# Mutations in a minibinder against a Burkholderiales DUF3806 domain-containing protein

The starting design was a 72-residue helical minibinder that laid its second helix across a largely helical surface of the target, a DUF3806 domain-containing protein from Burkholderiales. All structures and binding outcomes described here came from prediction, and none was measured.

Target sequence: MTTVLQDVVNTARRAVDTFHDRSGGSLDFCESSLSMVEDMLAEASSYISEMSQPEISSLVQLLGCYVLEVARTTHGGEYAWLDEARGPVLIVGEPTTHIAIATWVKVRGRLSGDLADNIPFFYQGFADMASTLPAGKRTLFV

Starting binder sequence: MEEEKKKELEEMIEKIERVRKKMKKKSGDVGSKAWLLLALLKIWEYHVKEDLFDPEYYRRRLEEIEEMIDND

In silico complex, binder last:
Amino acid sequence: MTTVLQDVVNTARRAVDTFHDRSGGSLDFCESSLSMVEDMLAEASSYISEMSQPEISSLVQLLGCYVLEVARTTHGGEYAWLDEARGPVLIVGEPTTHIAIATWVKVRGRLSGDLADNIPFFYQGFADMASTLPAGKRTLFV
Amino acid sequence: MEEEKKKELEEMIEKIERVRKKMKKKSGDVGSKAWLLLALLKIWEYHVKEDLFDPEYYRRRLEEIEEMIDND
Repeated sequence: MTTVLQDVVNTARRAVDTFHDRSGGSLDFCESSLSMVEDMLAEASSYISEMSQPEISSLVQLLGCYVLEVARTTHGGEYAWLDEARGPVLIVGEPTTHIAIATWVKVRGRLSGDLADNIPFFYQGFADMASTLPAGKRTLFV
Repeated sequence: MEEEKKKELEEMIEKIERVRKKMKKKSGDVGSKAWLLLALLKIWEYHVKEDLFDPEYYRRRLEEIEEMIDND
């Protein structure tokens, strides 16, 4: 039996291994690596009609958890589970604030070709608020 | 896990590795999306190791990928 923390961290590390042939060493859990995630999603979106639903879900979970772990590496926080569709969430700033991010829906949207789901742009909204931690604020970026 | 199921899983993993090595030797149009196909093969390895194996589905997918490699 594993915890949400163990599951997310293991999945994120699995993503680094899984995508090594495209990313090389650039998936290093730094926020600057999110441009590589965006590039891979853009490229993979051209082939989505050739993938099965389990394959699509695996890509979403791998890259979604990678983005979450990038966030945790920089901003700290703790993981919790939301639901099967939205997956895990990272929560920072407790107890005085509750700034949270979930990534699976956005990654799925980007993989499906929705350019409005640009991963670095989505992430920056969370990162800005996580850096200021406005007192009393409760927000979920999803 | 039964001895015959374990042997079947090991044979599928070996087949996946053979297809991966064949793909890495190729260049050209298959190479332009090769990283995605290699990633999918790694995802299948994880599924096989976690006993999420469906032999009919993966056999068909491996045949499709081998045809793609051989025709490019």

Binder Trp35 lay against target Phe19, Asp21, Arg22 and Met40 and hydrogen-bonded to Glu43. Binder Leu36, Ala39, Leu40 and Ile43 continued this hydrophobic stripe along helix 2. Around it, binder Lys33 and Lys42 formed salt bridges with target Glu50 and Asp17, respectively. Target Glu55 was held by both binder Trp44 and, from helix 3, binder Arg61. Each candidate was made from, and compared with, the best design at that point, termed the parent.

1. The p.Ser32Thr + p.Lys33Arg variant showed improved predicted binding. On binder helix 2, Ser32 had only grazed target Tyr47, whereas Thr32, with its extra methyl group, rested against target Glu43. Arg33 preserved the lysine's contact with target Tyr47 and salt bridge to Glu50. The added packing may have helped, although neither mutation was tested alone. Both were carried forward.

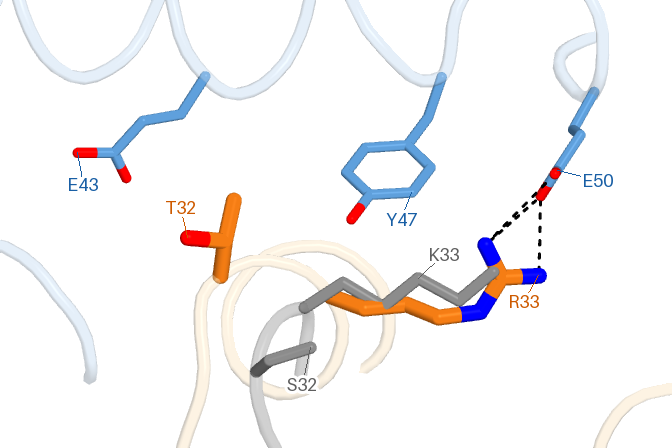
Binder p.Ser32Thr + p.Lys33Arg beside target Glu43, Tyr47 and Glu50, with old side chains gray, new ones orange and target residues blue. Only one of the repeated predictions is pictured each time, with dashes for its possible hydrogen bonds; the text counts only contacts that most of the models share.

2. In silico, p.Leu36Ile + p.Lys42Arg left affinity about the same. Binder Ile36 met target Ala44 and Tyr47 as leucine had, consistent with their similar size and hydrophobicity. Arg42 stayed against target Thr18 and exchanged a hydrogen bond to the Asp17 backbone for a salt bridge with that residue. The parent was retained.

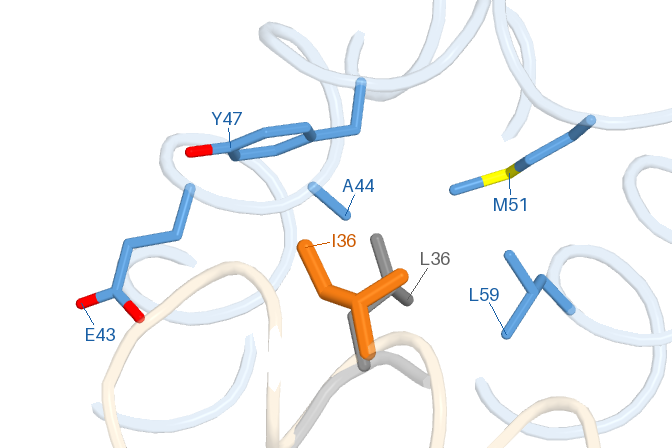
Binder p.Leu36Ile among target Glu43, Ala44, Tyr47, Met51 and Leu59.

3. With p.Tyr46Gln + p.Tyr58Phe, binding was expected to increase relative to the parent. Binder Gln46 lay against target Arg14, as tyrosine had, while position 58 on helix 3 made no lasting target contact in either form. Binder Lys42 gained a salt bridge to target Asp21, but binder Ala39 and Ile43 lost some packing. These shifts did not clearly explain the gain. Both mutations were kept.

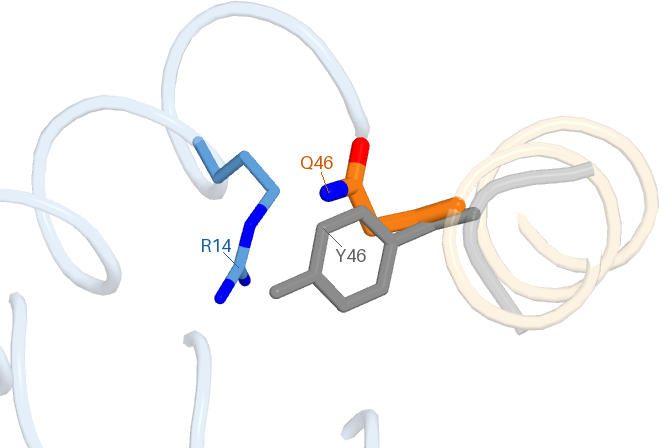
Binder p.Tyr46Gln beside target Arg14.

4. Variant p.Leu38Val + p.Arg61Glu behaved in the prediction as a severely compromised binder. Binder Val38 still touched target Asp21. Arg61, however, had paired with target Glu55 and hydrogen-bonded to the Glu50 backbone; glutamate did neither and placed a negative charge near Glu50. Binder Arg33 also lost its salt bridge. Charge reversal beside this acidic patch was the likely cause, and the pair was discarded.

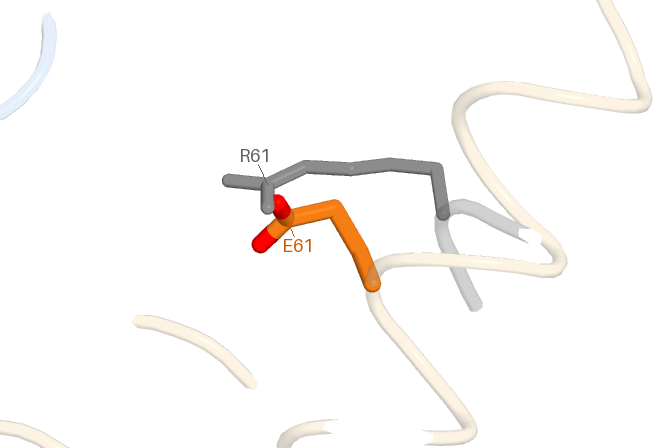
Binder p.Arg61Glu, with the parent laid onto the candidate's pose and no target residue near enough to draw.

5. Introduced into the parent, p.Tyr57Phe + p.Arg61Pro was a major setback for predicted binding. The candidate could not be placed reliably on the target. Phenylalanine lacked the hydroxyl with which binder Tyr57 had bonded to target Ser52, while proline removed the charge facing target Glu55 and may have distorted helix 3. Neither mutation was kept.

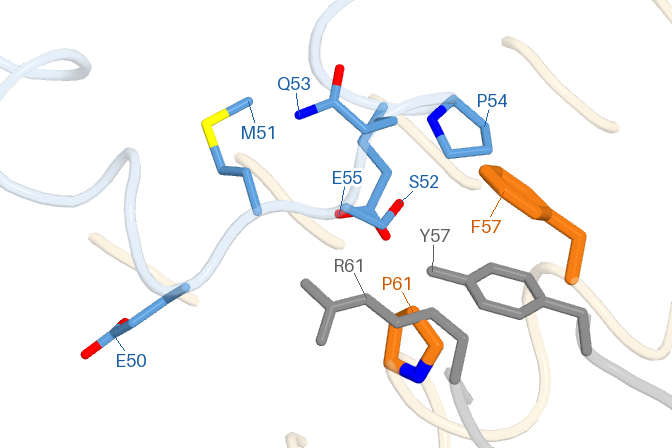
Binder p.Tyr57Phe + p.Arg61Pro laid onto the parent's pose, beside target Glu50 through Glu55.

6. The p.Arg33Met + p.Tyr57Val variant showed reduced computed binding. Binder Met33 maintained contact with target Tyr47 but, being uncharged, could not form the salt bridge to Glu50. The short Val57 gave up tyrosine's packing and hydrogen bond with target Ser52. Either loss could have contributed, and the parent stood.

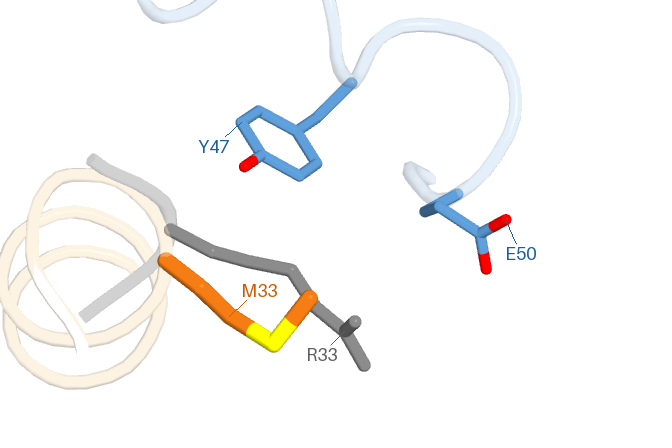
Binder p.Arg33Met beside target Tyr47 and Glu50.

7. In silico, p.Ala34Lys + p.Gln46His raised affinity for the target. Binder His46 kept glutamine's contact with target Arg14 and added a hydrogen bond, which an uncharged imidazole can accept from arginine. Position 34 on helix 2 had no persistent target contact before or after, and binder Tyr57 lost its bond to target Ser52. The new bond may have contributed, but an indirect effect of Lys34 could not be excluded. This candidate became the parent.

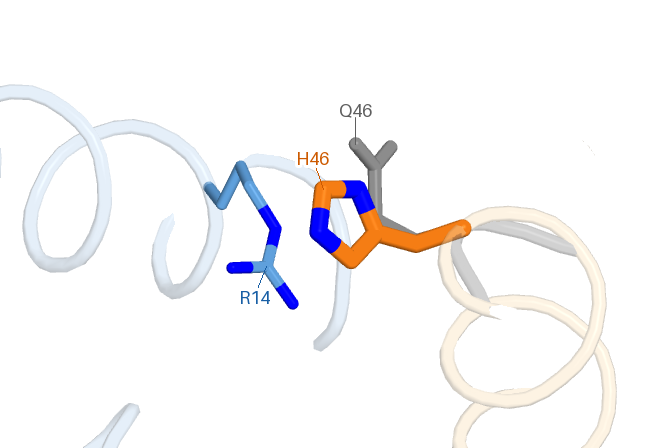
Binder p.Gln46His beside target Arg14.

8. With p.Val30Leu + p.Leu38Phe, binding was expected to stay level with the parent. Binder position 30, in a loop, remained without a stable target contact, and Phe38 leaned on target Asp21 as leucine had. New packing by binder Leu40, Ile43 and Tyr57 may have offset the loss of a salt bridge between binder Lys24 and target Asp21. The pair was not adopted.

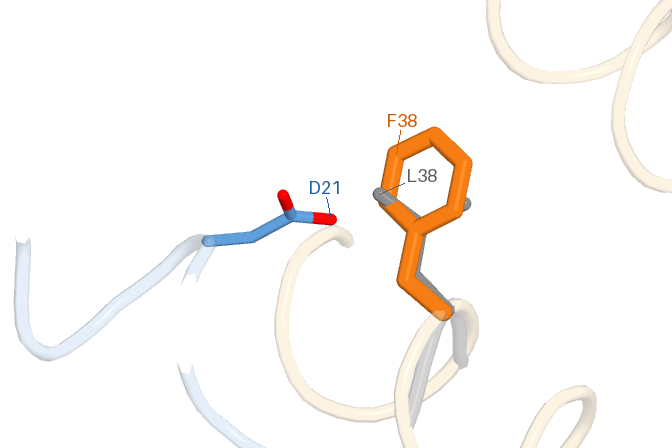
Binder p.Leu38Phe beside target Asp21.

9. Variant p.Ile13Leu + p.His47Gln was modelled as a weaker binder. Position 13 on binder helix 1 did not engage the target, and Gln47 reproduced histidine's hydrogen bond to target Ser58. Elsewhere, binder Lys24 and Leu38 parted from target Asp21, while other contacts formed. The contacts offered no clear explanation, and the parent was retained.

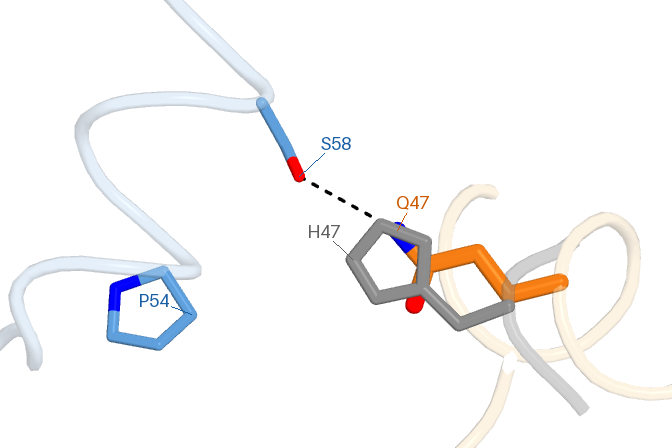
Binder p.His47Gln beside target Pro54 and Ser58.

10. Introduced into binder helix 1, p.Met12Ile + p.Lys15Arg was a setback for predicted binding. Neither position touched the target consistently, before or after, so direct contacts did not account for the result. The β-branched isoleucine may have suited the binder's own fold less well. Both mutations were dropped.

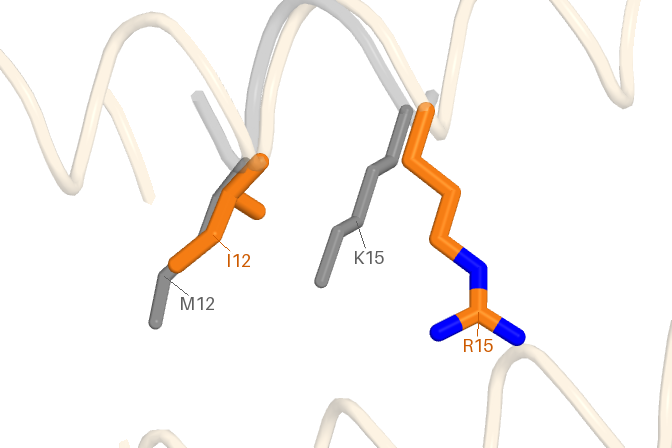
Binder p.Met12Ile + p.Lys15Arg, with no target residue near enough to draw.

11. The p.Arg33Pro + p.Ile43Arg variant showed greatly reduced predicted binding and yielded no dependable model of the complex. Binder Ile43 had nestled against target Ser58 and Leu62, where a long, charged arginine would probably fit poorly. Proline removed the side chain that had engaged target Tyr47 and Glu50 and may also have strained helix 2. The parent stood.

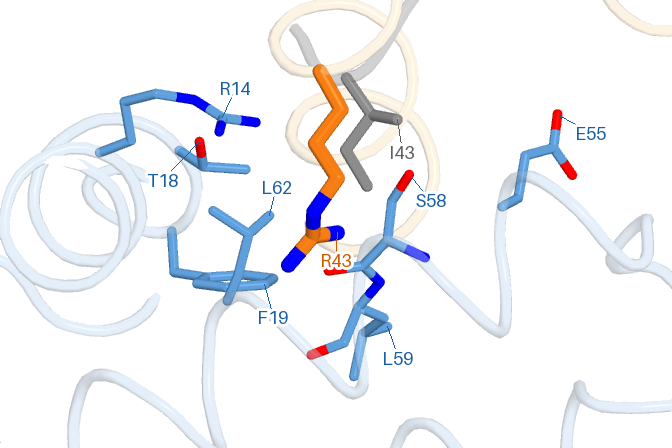
Binder p.Ile43Arg laid onto the parent's pose, among target residues including Thr18, Ser58, Leu59 and Leu62.

12. In silico, p.Leu38His + p.His46Tyr did not appreciably alter affinity. Binder His38 kept leucine's contact with target Asp21 and added a hydrogen bond, whereas Tyr46 stayed against target Arg14 but lost histidine's hydrogen bond. The two changes may have cancelled, or each may have mattered little. Neither was carried forward.

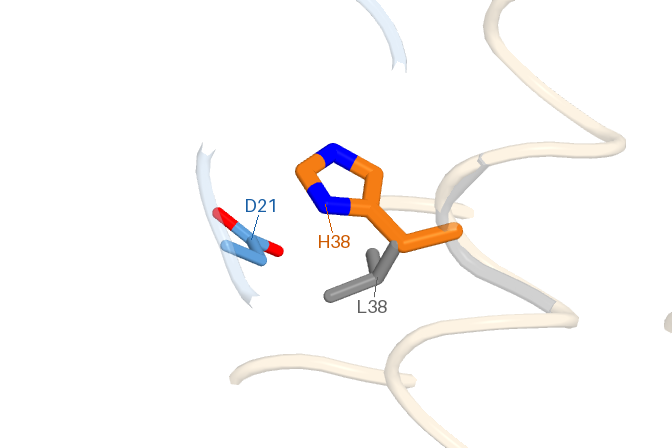
Binder p.Leu38His beside target Asp21.

13. With p.Leu36Tyr + p.Ile43Val, binding was expected to fall sharply relative to the parent. Binder Tyr36 remained on target Tyr47 but left Ala44, instead reaching Met51 and hydrogen-bonding to Glu50. Val43, one carbon smaller than isoleucine, only brushed target Ser58 and Leu62. Excess bulk at one site and too little at the other plausibly spoiled the fit despite the new bond. The candidate was discarded.

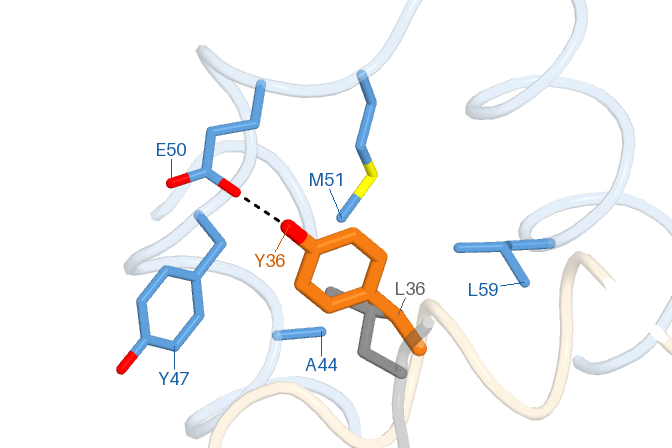
Binder p.Leu36Tyr among target Ala44, Tyr47, Glu50, Met51 and Leu59.

14. Variant p.Arg33Phe + p.Leu38Ser behaved computationally as a far weaker binder, with no trustworthy placement on the target. Phenylalanine could not replace the salt bridge from binder Arg33 to target Glu50, and serine offered less surface than Leu38 had presented to target Asp21. These possible causes could not be separated, and neither mutation was kept.

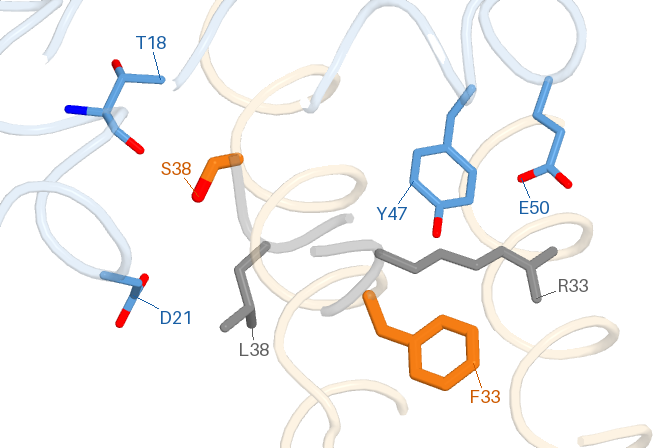
Binder p.Arg33Phe + p.Leu38Ser laid onto the parent's pose, near target Thr18, Asp21, Tyr47 and Glu50.

15. Introduced into binder helix 3, p.Tyr57Gln + p.Arg61Asn was a large setback for modelled binding. Gln57 scarcely reached target Pro54, on which tyrosine had rested. Asn61 hydrogen-bonded to target Ser52 but lacked arginine's links to Glu55 and the Glu50 backbone. A short, neutral amide appeared a poor substitute beside this acidic patch, although the lost ring may also have mattered. The parent was retained.

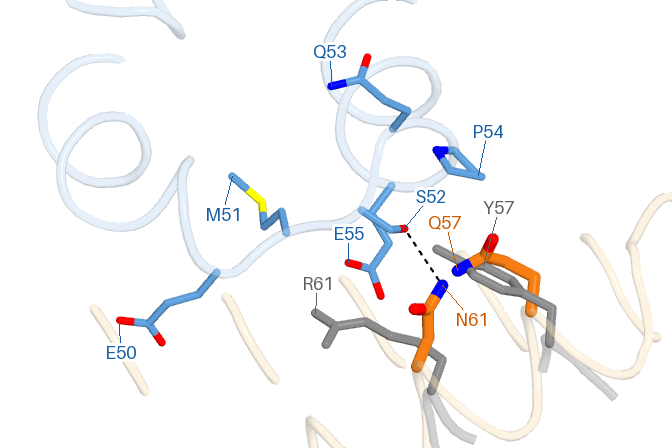
Binder p.Tyr57Gln + p.Arg61Asn beside target Glu50 through Glu55.

16. The p.Leu36Phe + p.Leu40Pro variant showed much poorer predicted binding, and its position on the target was uncertain. Binder Leu36 had fitted against target Ala44 and Tyr47, and binder Leu40 against target Glu55. Proline, which lacks a backbone amide hydrogen, probably disrupted the middle of helix 2, while phenylalanine may have been too bulky. Both were dropped.

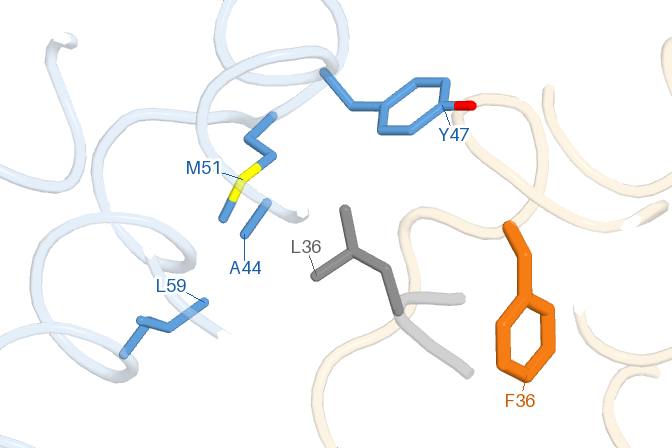
Binder p.Leu36Phe laid onto the parent's pose, among target Ala44, Tyr47, Met51 and Leu59.

17. In silico, p.Leu38Arg + p.Trp44Ala lowered affinity greatly. Alanine removed the indole with which binder Trp44 had both covered and hydrogen-bonded to target Glu55. The binder adopted a different pose, in which Arg38 paired with target Asp114 and touched Ala116, in place of leucine's contact with Asp21. Losing the tryptophan anchor, gaining a charge, or both may have caused the shift. The parent stood.

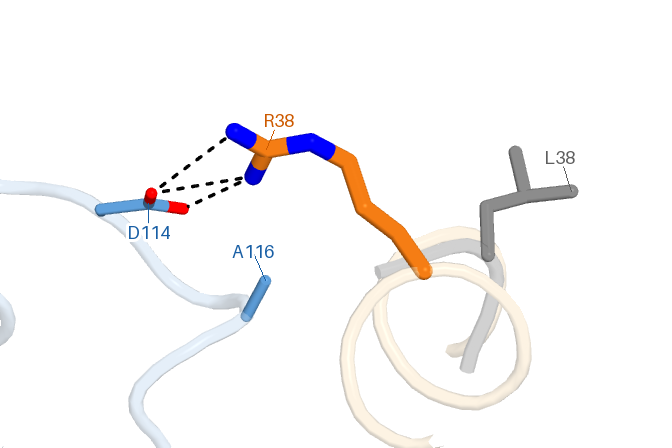
Binder p.Leu38Arg beside target Asp114 and Ala116, with the parent laid onto the candidate's pose.

18. With p.Leu38Phe + p.Arg61Gln, binding was expected to drop far below that of the parent. Binder Phe38 only skimmed target Asp21, and Gln61 hardly met target Glu55, forfeiting arginine's salt bridge and its bond to the target Glu50 backbone. Because Phe38 had been tolerated in candidate 8, the loss of Arg61 was the likelier cause. The pair was not adopted.

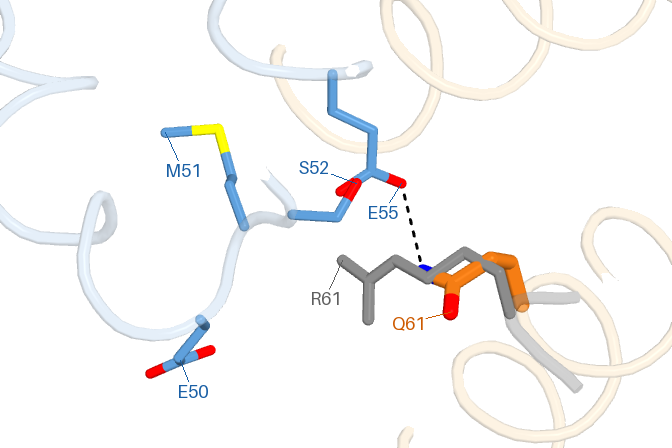
Binder p.Arg61Gln beside target Glu50, Met51, Ser52 and Glu55.

The best design overall was candidate 7, which differed from the start by p.Ser32Thr + p.Lys33Arg + p.Ala34Lys + p.Tyr46His + p.Tyr58Phe. It was predicted to bind far better than the starting design, and its interface was modelled with confidence.

Final binder sequence: MEEEKKKELEEMIEKIERVRKKMKKKSGDVGTRKWLLLALLKIWEHHVKEDLFDPEYFRRRLEEIEEMIDND

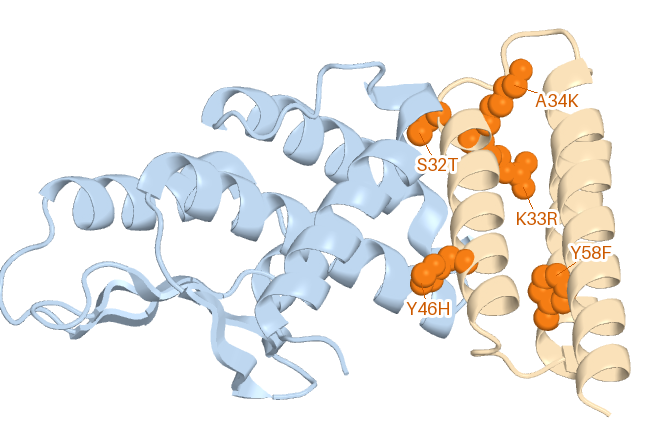
The whole final complex, with the target pale blue, the binder pale orange and side chains that differ from the start as orange spheres.

Against this target, the predictions favored a closely fitted hydrophobic helix bordered by positive charges. Binder Trp35 and Ala39, which were never varied, sat against target Phe19, accompanied by medium-sized aliphatic side chains at binder positions 36, 40 and 43 and by Trp44 facing target Glu55. The clearest preference was for binder Arg61: every candidate that replaced it had far weaker predicted binding. Basic residues at binder positions 33 and 42 complemented target Glu50 and the Asp17 and Asp21 pair, respectively. Binder Thr32 and His46 added peripheral contacts, although each arrived with a second mutation, and position 38 accepted leucine, phenylalanine or histidine. As far as paired mutations could show, the predictions disfavored proline in the contacting helices, loss of positive charge at 33 or 61, aromatic bulk at 36, a smaller or charged side chain at 43, and replacement of Trp44 or Tyr57.